# Mutations in a nanobody modelled against a Streptomyces NucA/NucB domain protein

Target, a NucA/NucB deoxyribonuclease domain-containing protein from Streptomyces: MRDPERHPGTPVLKTMVGLPEIAANIRKVMDSGPHHYGDRTRGSALTRSTDPNNERDNRNAACPASRKRPAGKSCDEYPFARTNQGAAKSERRDWGWAWVPVSEQRQQGGRVSAFYQTQRVLDGDRFWVEVP

Starting nanobody (numbered sequentially, not by an antibody scheme): QVQLVESGGGLVQPGGSLRLSCAASGFTDSIPRMAWFRQAPGKEREGVSWLDVDDGSTTYVDSVKDRFTISRHNANNTVYLQMNMLKPEDTAIYYCAASTYFFFGTSKDDFEYWGQGTQVTVSS

Folding the sequences together gives this model.
Amino acid sequence: MRDPERHPGTPVLKTMVGLPEIAANIRKVMDSGPHHYGDRTRGSALTRSTDPNNERDNRNAACPASRKRPAGKSCDEYPFARTNQGAAKSERRDWGWAWVPVSEQRQQGGRVSAFYQTQRVLDGDRFWVEVP
Amino acid sequence: QVQLVESGGGLVQPGGSLRLSCAASGFTDSIPRMAWFRQAPGKEREGVSWLDVDDGSTTYVDSVKDRFTISRHNANNTVYLQMNMLKPEDTAIYYCAASTYFFFGTSKDDFEYWGQGTQVTVSS
């Protein structure tokens, strides 16, 4: 059910400033796929997912535990696991991953959560992503 | 210091074969993507083949499909390009490239690390 109090425009996540490895991953994936998910100028909006099974499936597809993790790094995926456009749901060409510093990954999680809260992005709601 | 070093180029007759090697050193992390590009005289550098180092999947430009094979040697961190049924139009400087990001992009601008190149000449 749609939230009638939702922000009148589709909100834009712009808070990846200072997370250079995450921003680079998003930019490369967004620019290369046929649907350009999250790109307000060329693509389709992301939609938030609160389904933990969808999140798990996206993470397993993009960042399987079998992949050998470098020290101090975390597997970052785009589109985000908590979206309906993640790796488990999208065409292979529309998603990607990178090794990023663990500190960047932790900060991204907090920033995305804060964005959802302040912009009232509920389950199924649309949003865009801009990176520097 | 990250380094990619190509070898195996040379002069070969049409229909012949060559095997290019790319030795990667100085990387502290695994490298998700490696690729071969080539640049013929007077032309832009173009992609030839791409390898996802994690799962081994491969992609080729149509003009080399079924003639070229990209592969990887785990023990030496070396990537190869086996080139069969070579044609005069395959004449170029061949470059090894690497990216620390996995994505489906194939443009030269999508790769951060490059070797010096090795010359392949296909002529009678």
């Amino acid at each position: 059910m749609r939230d009638p109090e939702r922000h009148p425009g589709t909100p834009v996540l712009k808070t990846m400033v200072g997370l250079p490895e995450i921003a680079a991953n998003i930019r490369k994936v967004m620019d290369s796929g046929p649907h350009h998910y999250g790109d307000r100028t060329r693509g389709s909006a992301l939609t938030r997912s609160t389904d933990p099974n969808n999140e798990r499936d996206n993470r397993n597809a993009a960042c399987p535990a079998s992949r050998k993790r470098p020290a101090g790094k975390s597997c970052d995926e785009y589109p985000f696991a908590r979206t309906n456009q993640g790796a488990a749901k999208s065409e292979r060409r529309d998603w990607g991953w990178a090794w990023v510093p663990v500190s960047e990954q932790r900060q991204q999680g907090g920033r995305v959560s804060a964005f959802y809260q302040t912009q009232r992005v509920l389950d199924g709601d649309r949003f865009w992503v801009e990176v520097p | 210091q990250v380094q990619l070093v190509e070898s195996g180029g040379g002069l070969v007759q049409p229909g012949g074969s060559l095997r290019l090697s790319c030795a990667a050193s100085g990387f502290t992390d695994s490298i998700p993507r490696m690729a071969w590009f080539r640049q013929a005289p007077g032309k832009e550098r173009e992609g030839v083949s791409w390898l996802d180092v994690d799962d081994g999947s491969t992609t080729y430009v149509d003009s080399v499909k079924d003639r070229f094979t990209i592969s990887r040697h785990n023990a030496n961190n070396t990537v190869y390009l086996q080139m069969n049924m070579l044609k005069p139009e395959d004449t170029a400087i061949y470059y090894c490239a690497a990216s620390t990001y996995f994505f489906f992009g194939t443009s030269k601008d999508d790769f951060e690390y490059w070797g010096q190149g090795t010359q392949v000449t296909v002529s009678s």

All structures and outcomes described here were computed, and none was measured in the laboratory.

## Trial 1: p.Ser30Trp + p.Phe104Tyr

In the starting binder, the first template, CDR1 Ser30 hydrogen-bonded to target Trp99, and CDR3 Phe104 lay against target Arg92 and Arg93. The double mutant scored below the template and could not be placed reliably. Added bulk at either site may have been responsible.

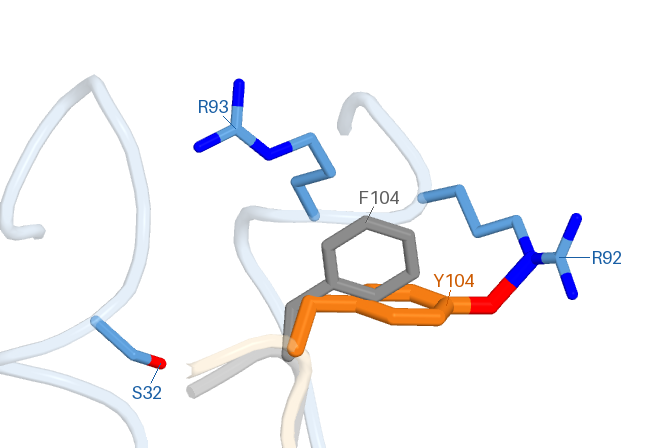
Binder p.Phe104Tyr near target Ser32, Arg92 and Arg93, with the old side chain gray, the new one orange and target residues blue. Throughout, dashed lines are the polar contacts of just the one model drawn; the discussion ignores those that don't recur across predictions.

## Trial 2: p.Tyr101Phe + p.Phe102Gly

CDR3 Tyr101 hydrogen-bonded to target Glu21 and rested on Ala24, Asn25, Lys28 and Ala98. Binder Phe102 covered target Gly96 and Trp97, forming a backbone-to-backbone hydrogen bond with the latter. The calculation favored the pair, which became the template.

Phe101 kept the packing without the Glu21 bond. Gly102 retained the Trp97 backbone pairing and added a bond from its backbone to target Arg92, suggesting that its ring had been dispensable. Binder Phe103 gained contact with target Ser32, while binder Asp55 lost its salt bridge to Arg92.

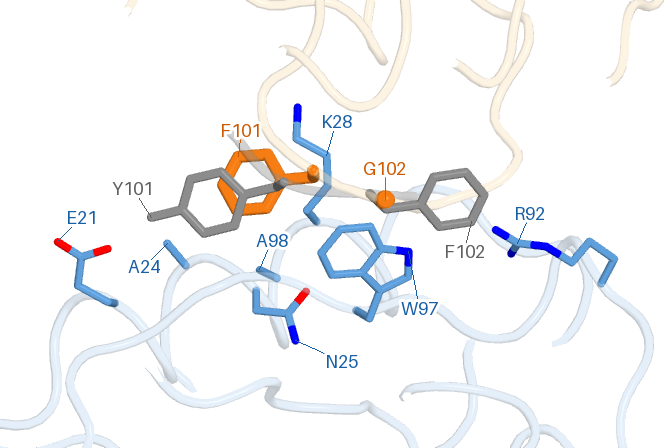
Binder p.Tyr101Phe + p.Phe102Gly with target Glu21, Ala24, Asn25, Lys28, Arg92, Trp97 and Ala98.

## Trial 3: p.Asp110Asn

CDR3 Asp110 only grazed target Lys28 and Ser32. Its replacement by the neutral amide was predicted to be strongly deleterious, leaving no dependable binding pose. Such light contacts do not explain the loss, although the charge may have complemented Lys28 or helped shape the loop.

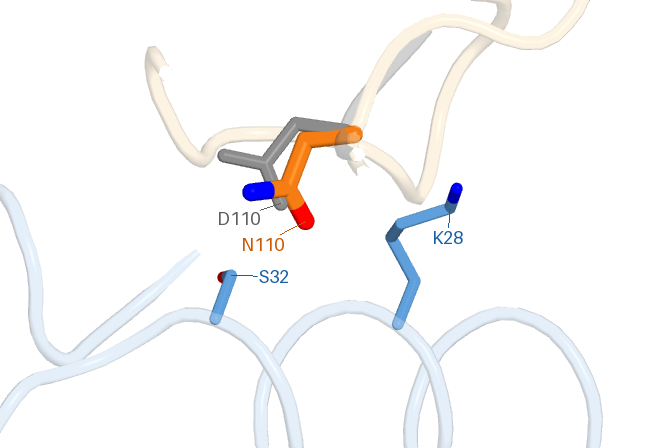
Binder p.Asp110Asn, overlaid on the template's pose, with target Lys28 and Ser32.

## Trial 4: p.Thr106Arg

CDR3 Thr106 had no persistent contact with the target. The mutation was predicted to be neutral and was not kept. Arg106 likewise found no stable partner, consistent with a position outside the interface.

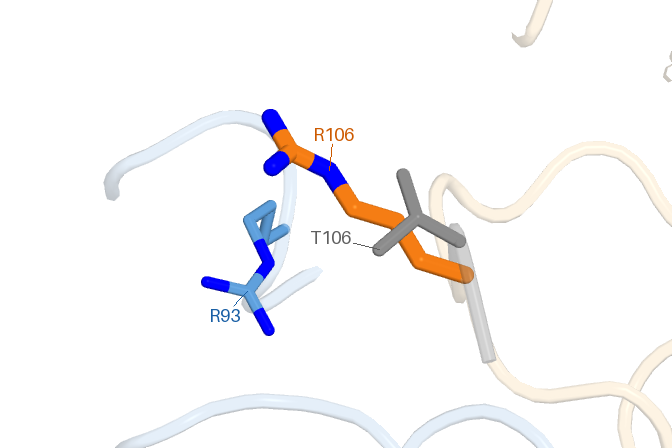
Binder p.Thr106Arg with target Arg93.

## Trial 5: p.Pro32Ser + p.Phe104Trp

CDR1 Pro32 sat against target Trp97, and binder Phe104 against target Arg92 and Arg93. This variant scored far below the template, and its placement was uncertain. Serine may have offered Trp97 too little nonpolar surface, or tryptophan may have crowded the arginines.

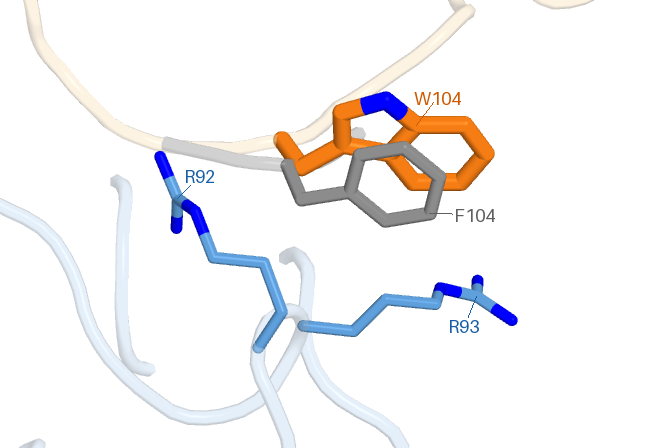
Binder p.Phe104Trp with target Arg92 and Arg93.

## Trial 6: p.Asp29Phe + p.Gly102Glu

CDR1 Asp29 leaned on target Pro70, while the backbone of binder Gly102 bonded to target Arg92 and Trp97. The calculation strongly disfavored the combination and settled on no reliable complex. A charged side chain could have disturbed the close backbone pairing, but the new ring in CDR1 could also have contributed.

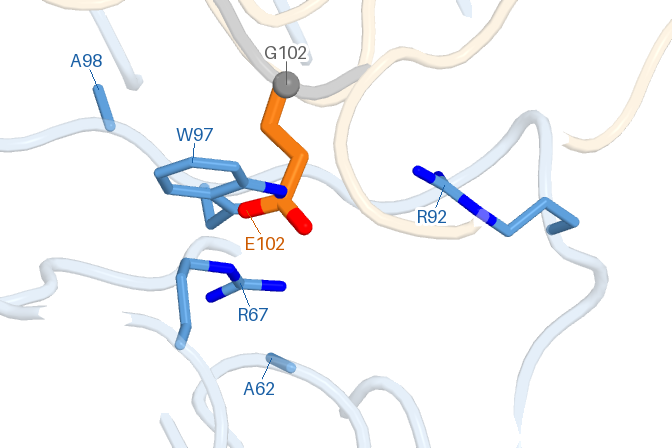
Binder p.Gly102Glu, overlaid on the template's pose, with target Ala62, Arg67, Arg92, Trp97 and Ala98.

## Trial 7: p.Phe101Asp + p.Phe103Lys

Binder Phe101 contacted target Ala24, Asn25, Lys28 and Ala98, and binder Phe103 contacted target Lys28 and Ser32. Replacing both was predicted to be highly deleterious, with no trustworthy pose. Exchanging two rings for charges probably removed nonpolar packing, and Lys103 may also have been repelled by Lys28.

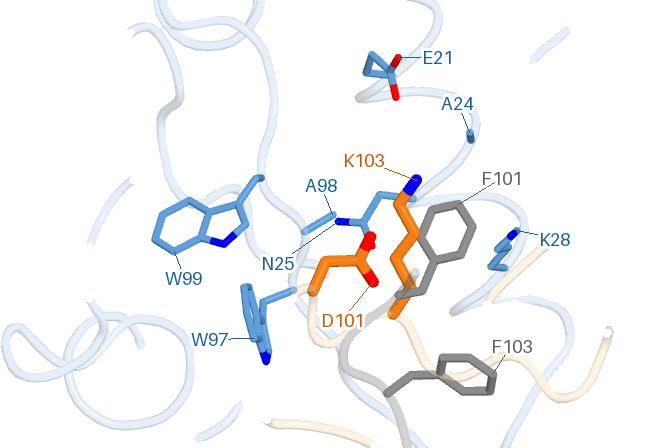
Binder p.Phe101Asp + p.Phe103Lys with target Glu21, Ala24, Asn25, Lys28, Trp97, Ala98 and Trp99.

## Trial 8: p.Phe101His

The ring of binder Phe101 spanned target Ala24, Asn25, Lys28 and Ala98. Histidine here scored below the template. It kept the other contacts but no longer reached Ala24, while binder Asp29 gained a salt bridge to target Lys73. The smaller, more polar ring probably suited this patch less well.

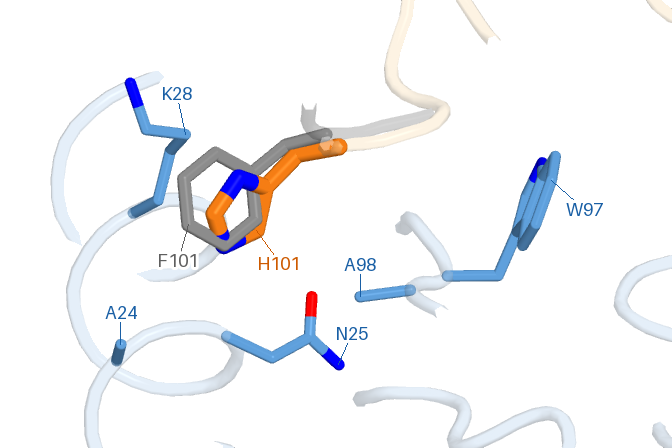
Binder p.Phe101His with target Ala24, Asn25, Lys28, Trp97 and Ala98.

## Trial 9: p.Pro32Val

Binder Pro32 rested on target Trp97. Valine was predicted to be beneficial, and this variant became the template.

Val32 packed on the same residue, perhaps fitting the indole better or relaxing the CDR1 backbone. Binder Phe103 also gained contacts with target Val29, Gly33 and Arg93, whereas binder Glu112 lost its salt bridge to target Lys28. Part of the benefit may therefore have been indirect.

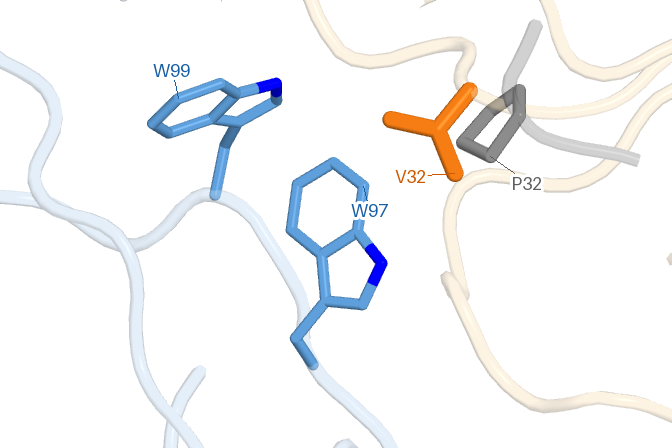
Binder p.Pro32Val with target Trp97 and Trp99.

## Trial 10: p.Phe101Tyr

Binder Phe101 now lay on target Ala24, Asn25 and Lys28. Restoring the original tyrosine was disfavored by the calculation.

Tyr101 added contact with target Ala98, and the salt bridge from binder Glu112 to Lys28 returned. However, the earlier bond to target Glu21 did not, and binder Phe103 lost its contacts with target Val29, Gly33 and Arg93. Together with the histidine result, this suggested a preference for a wholly nonpolar ring.

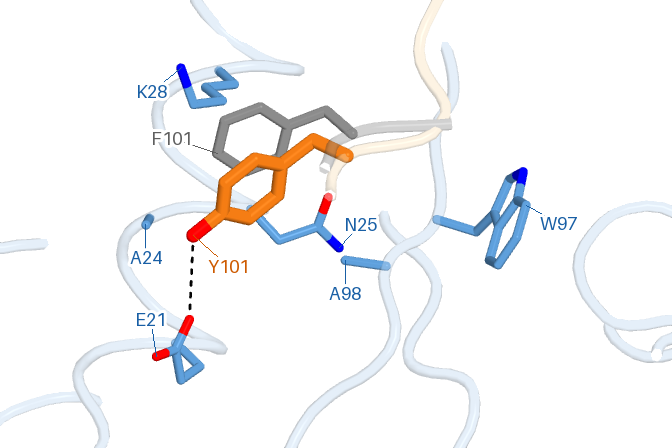
Binder p.Phe101Tyr with target Glu21, Ala24, Asn25, Lys28, Trp97 and Ala98.

## Trial 11: p.Phe103Thr + p.Phe104Glu

Binder Phe103 touched target Lys28, Val29, Ser32, Gly33 and Arg93, and binder Phe104 touched target Arg92 and Arg93. The double mutant scored above the template and replaced it.

Thr103 merely brushed target Lys28, Val29, Ser32, Arg92, Trp95 and Gly96, while Glu104 packed on Arg92 without a salt bridge. Target Lys28 gained a hydrogen bond with the backbone of binder Asp110 and a salt bridge with binder Glu112. Shedding bulk may have let CDR3 settle better, although neither mutation was tested alone.

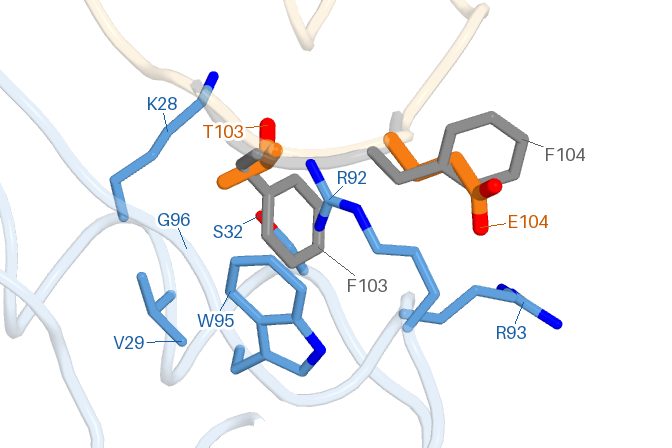
Binder p.Phe103Thr + p.Phe104Glu with target Lys28, Val29, Ser32, Arg92, Arg93, Trp95 and Gly96.

## Trial 12: p.Ser30Ile + p.Glu104Asp

Binder Ser30 made only glancing contact with target Lys73 and Trp99, and binder Glu104 lay on target Arg92. The pair scored about level with the template, which was retained.

Ile30 packed on target Pro70, Lys73 and Trp99, Asp104 reached both Arg92 and Arg93, and binder Phe101 regained target Ala98. Binder Asp29, however, left Pro70 and approached the like-charged target Glu21, possibly cancelling these gains.

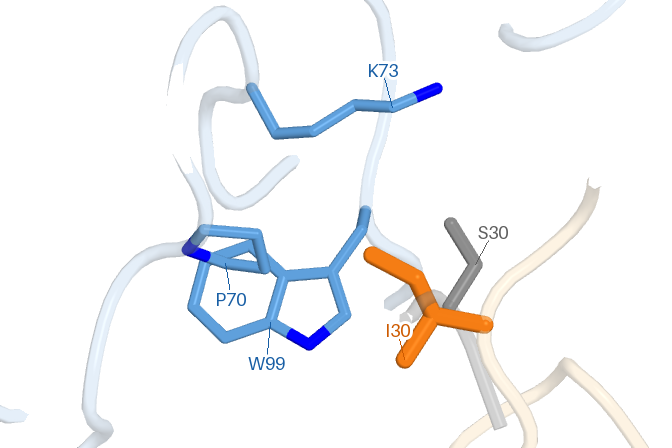
Binder p.Ser30Ile with target Pro70, Lys73 and Trp99.

## Trial 13: p.Val32Ala

Binder Val32 packed against target Trp97. Shortening it to alanine was predicted to be deleterious. Ala32 still touched Trp97 but presumably covered less of the ring, so valine's advantage seemed to involve its branched side chain and not just the removal of proline.

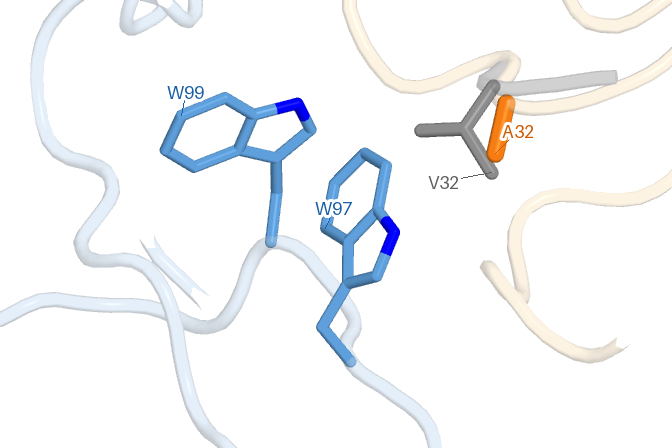
Binder p.Val32Ala with target Trp97 and Trp99.

## Trial 14: p.Gly102Tyr + p.Thr103Gln

The backbone of binder Gly102 bonded to target Arg92 and Trp97, and binder Thr103 lightly touched its target neighbors, including Ser32 and Trp95. The variant fell far below the template and lacked a credible pose. Enlarging adjacent residues may have displaced the loop, but bulk alone was an incomplete explanation, since the starting binder had phenylalanine at both sites.

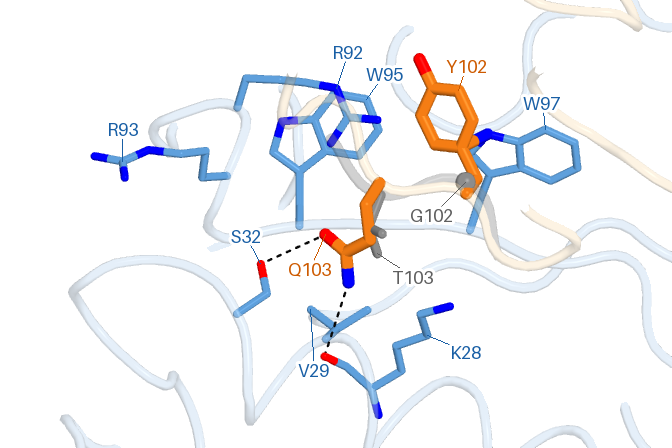
Binder p.Gly102Tyr + p.Thr103Gln with target Lys28, Val29, Ser32, Arg92, Arg93, Trp95 and Trp97.

## Trial 15: p.Glu104Ala

Binder Glu104 rested against target Arg92. The calculation favored alanine, and the mutation was carried into the template. Ala104 packed on both Arg92 and Arg93, so a negative charge was apparently unnecessary beside these arginines. A methyl group may approach them closely without the cost of desolvating a carboxylate.

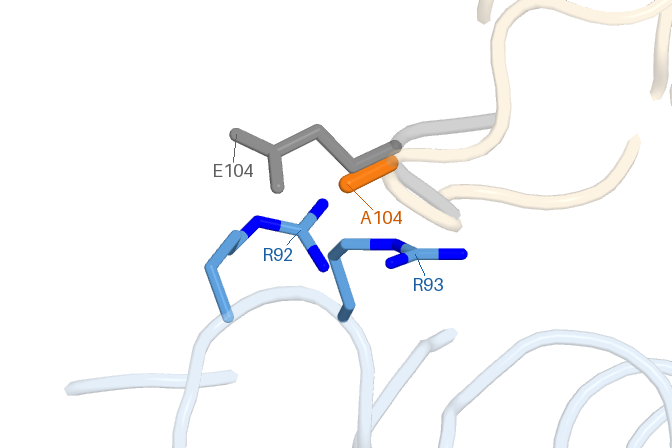
Binder p.Glu104Ala with target Arg92 and Arg93.

## Trial 16: p.Gly102Trp + p.Asp109Lys

Binder Gly102 bonded through its backbone to target Arg92 and Trp97, as did CDR3 Asp109 to target Lys28. Together the mutations scored below the template.

Trp102 kept the Trp97 backbone pairing and packed on target Arg92, Trp95, Gly96 and Trp97, but lost the hydrogen bond to Arg92. Lys109 retained the Lys28 bond and added one to the backbone of target Asp31, and binder Asp54 gained contact with Trp97. The lost bond or the new positive charge near Lys28 may have outweighed the added contacts.

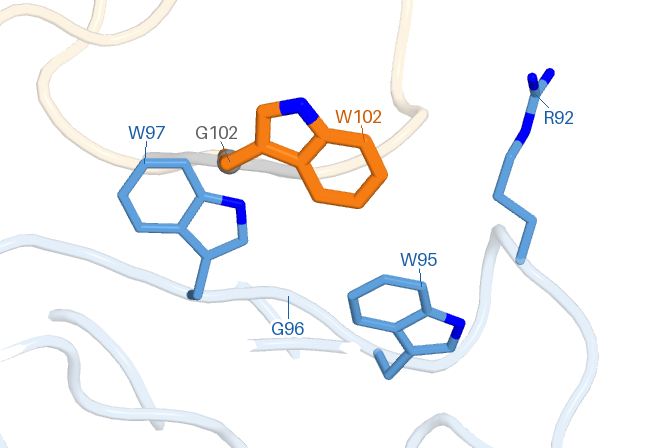
Binder p.Gly102Trp with target Arg92, Trp95, Gly96 and Trp97.

## Trial 17: p.Asp29Thr + p.Thr100Ile

Binder Asp29 lay against target Pro70, and CDR3 Thr100 skimmed target Trp97 and Ala98. The combination was predicted to be neutral and was not adopted. Thr29 only grazed target Pro70 and Trp99, and Ile100 made the same light contacts as threonine, suggesting that both sites were peripheral.

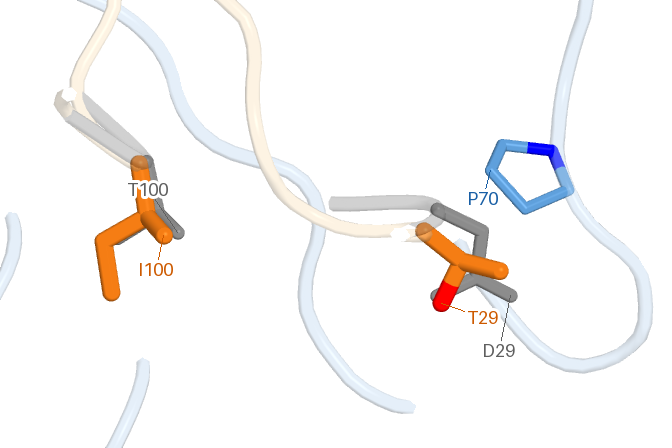
Binder p.Asp29Thr + p.Thr100Ile with target Pro70.

## Final design

The best design came from trial 15 and carried p.Pro32Val + p.Tyr101Phe + p.Phe102Gly + p.Phe103Thr + p.Phe104Ala. It scored far above the starting nanobody, and its interface was predicted with confidence.

Final sequence: QVQLVESGGGLVQPGGSLRLSCAASGFTDSIVRMAWFRQAPGKEREGVSWLDVDDGSTTYVDSVKDRFTISRHNANNTVYLQMNMLKPEDTAIYYCAASTFGTAGTSKDDFEYWGQGTQVTVSS

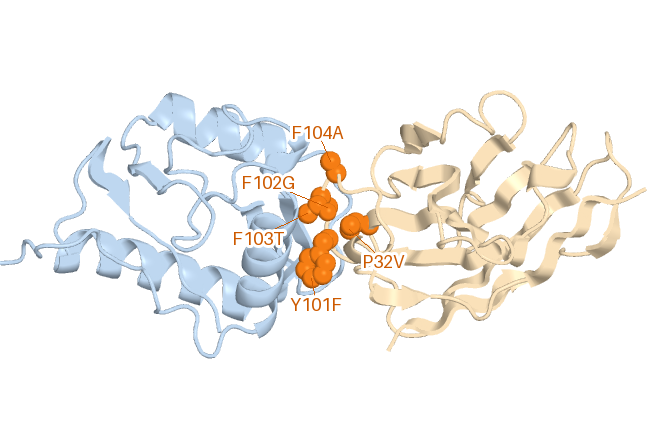
The whole final complex, with the target pale blue, the binder pale orange and side chains that differ from the start as orange spheres.

## What the predictions favored against this target

The calculations favored nonpolar side chains at two binder positions. Phe101, on the target helix bearing Ala24, Asn25 and Lys28, outscored tyrosine and histidine. Val32, on target Trp97, outscored proline and alanine.

The preferred CDR3 continued with small residues: Gly102 bonding through its backbone to target Trp97 and Arg92, Thr103 against target Ser32, and Ala104 against target Arg92 and Arg93. Only the advantage of alanine over glutamate at 104 was isolated by a single mutation.

Acidic binder residues completed the modelled interface. Asp54 in CDR2 formed a salt bridge with target Arg67, and Asp29 rested on target Pro70. Target Lys28 was held by Glu112 and the backbones of Asp109 and Asp110.

The predictions argued against neutralizing binder Asp110 to asparagine and against polar groups at 101. With less certainty, because the mutations were paired, they also disfavored replacing Gly102, placing larger rings at 104 and adding lysines near target Lys28. Additional contacts did not by themselves improve a design's predicted standing.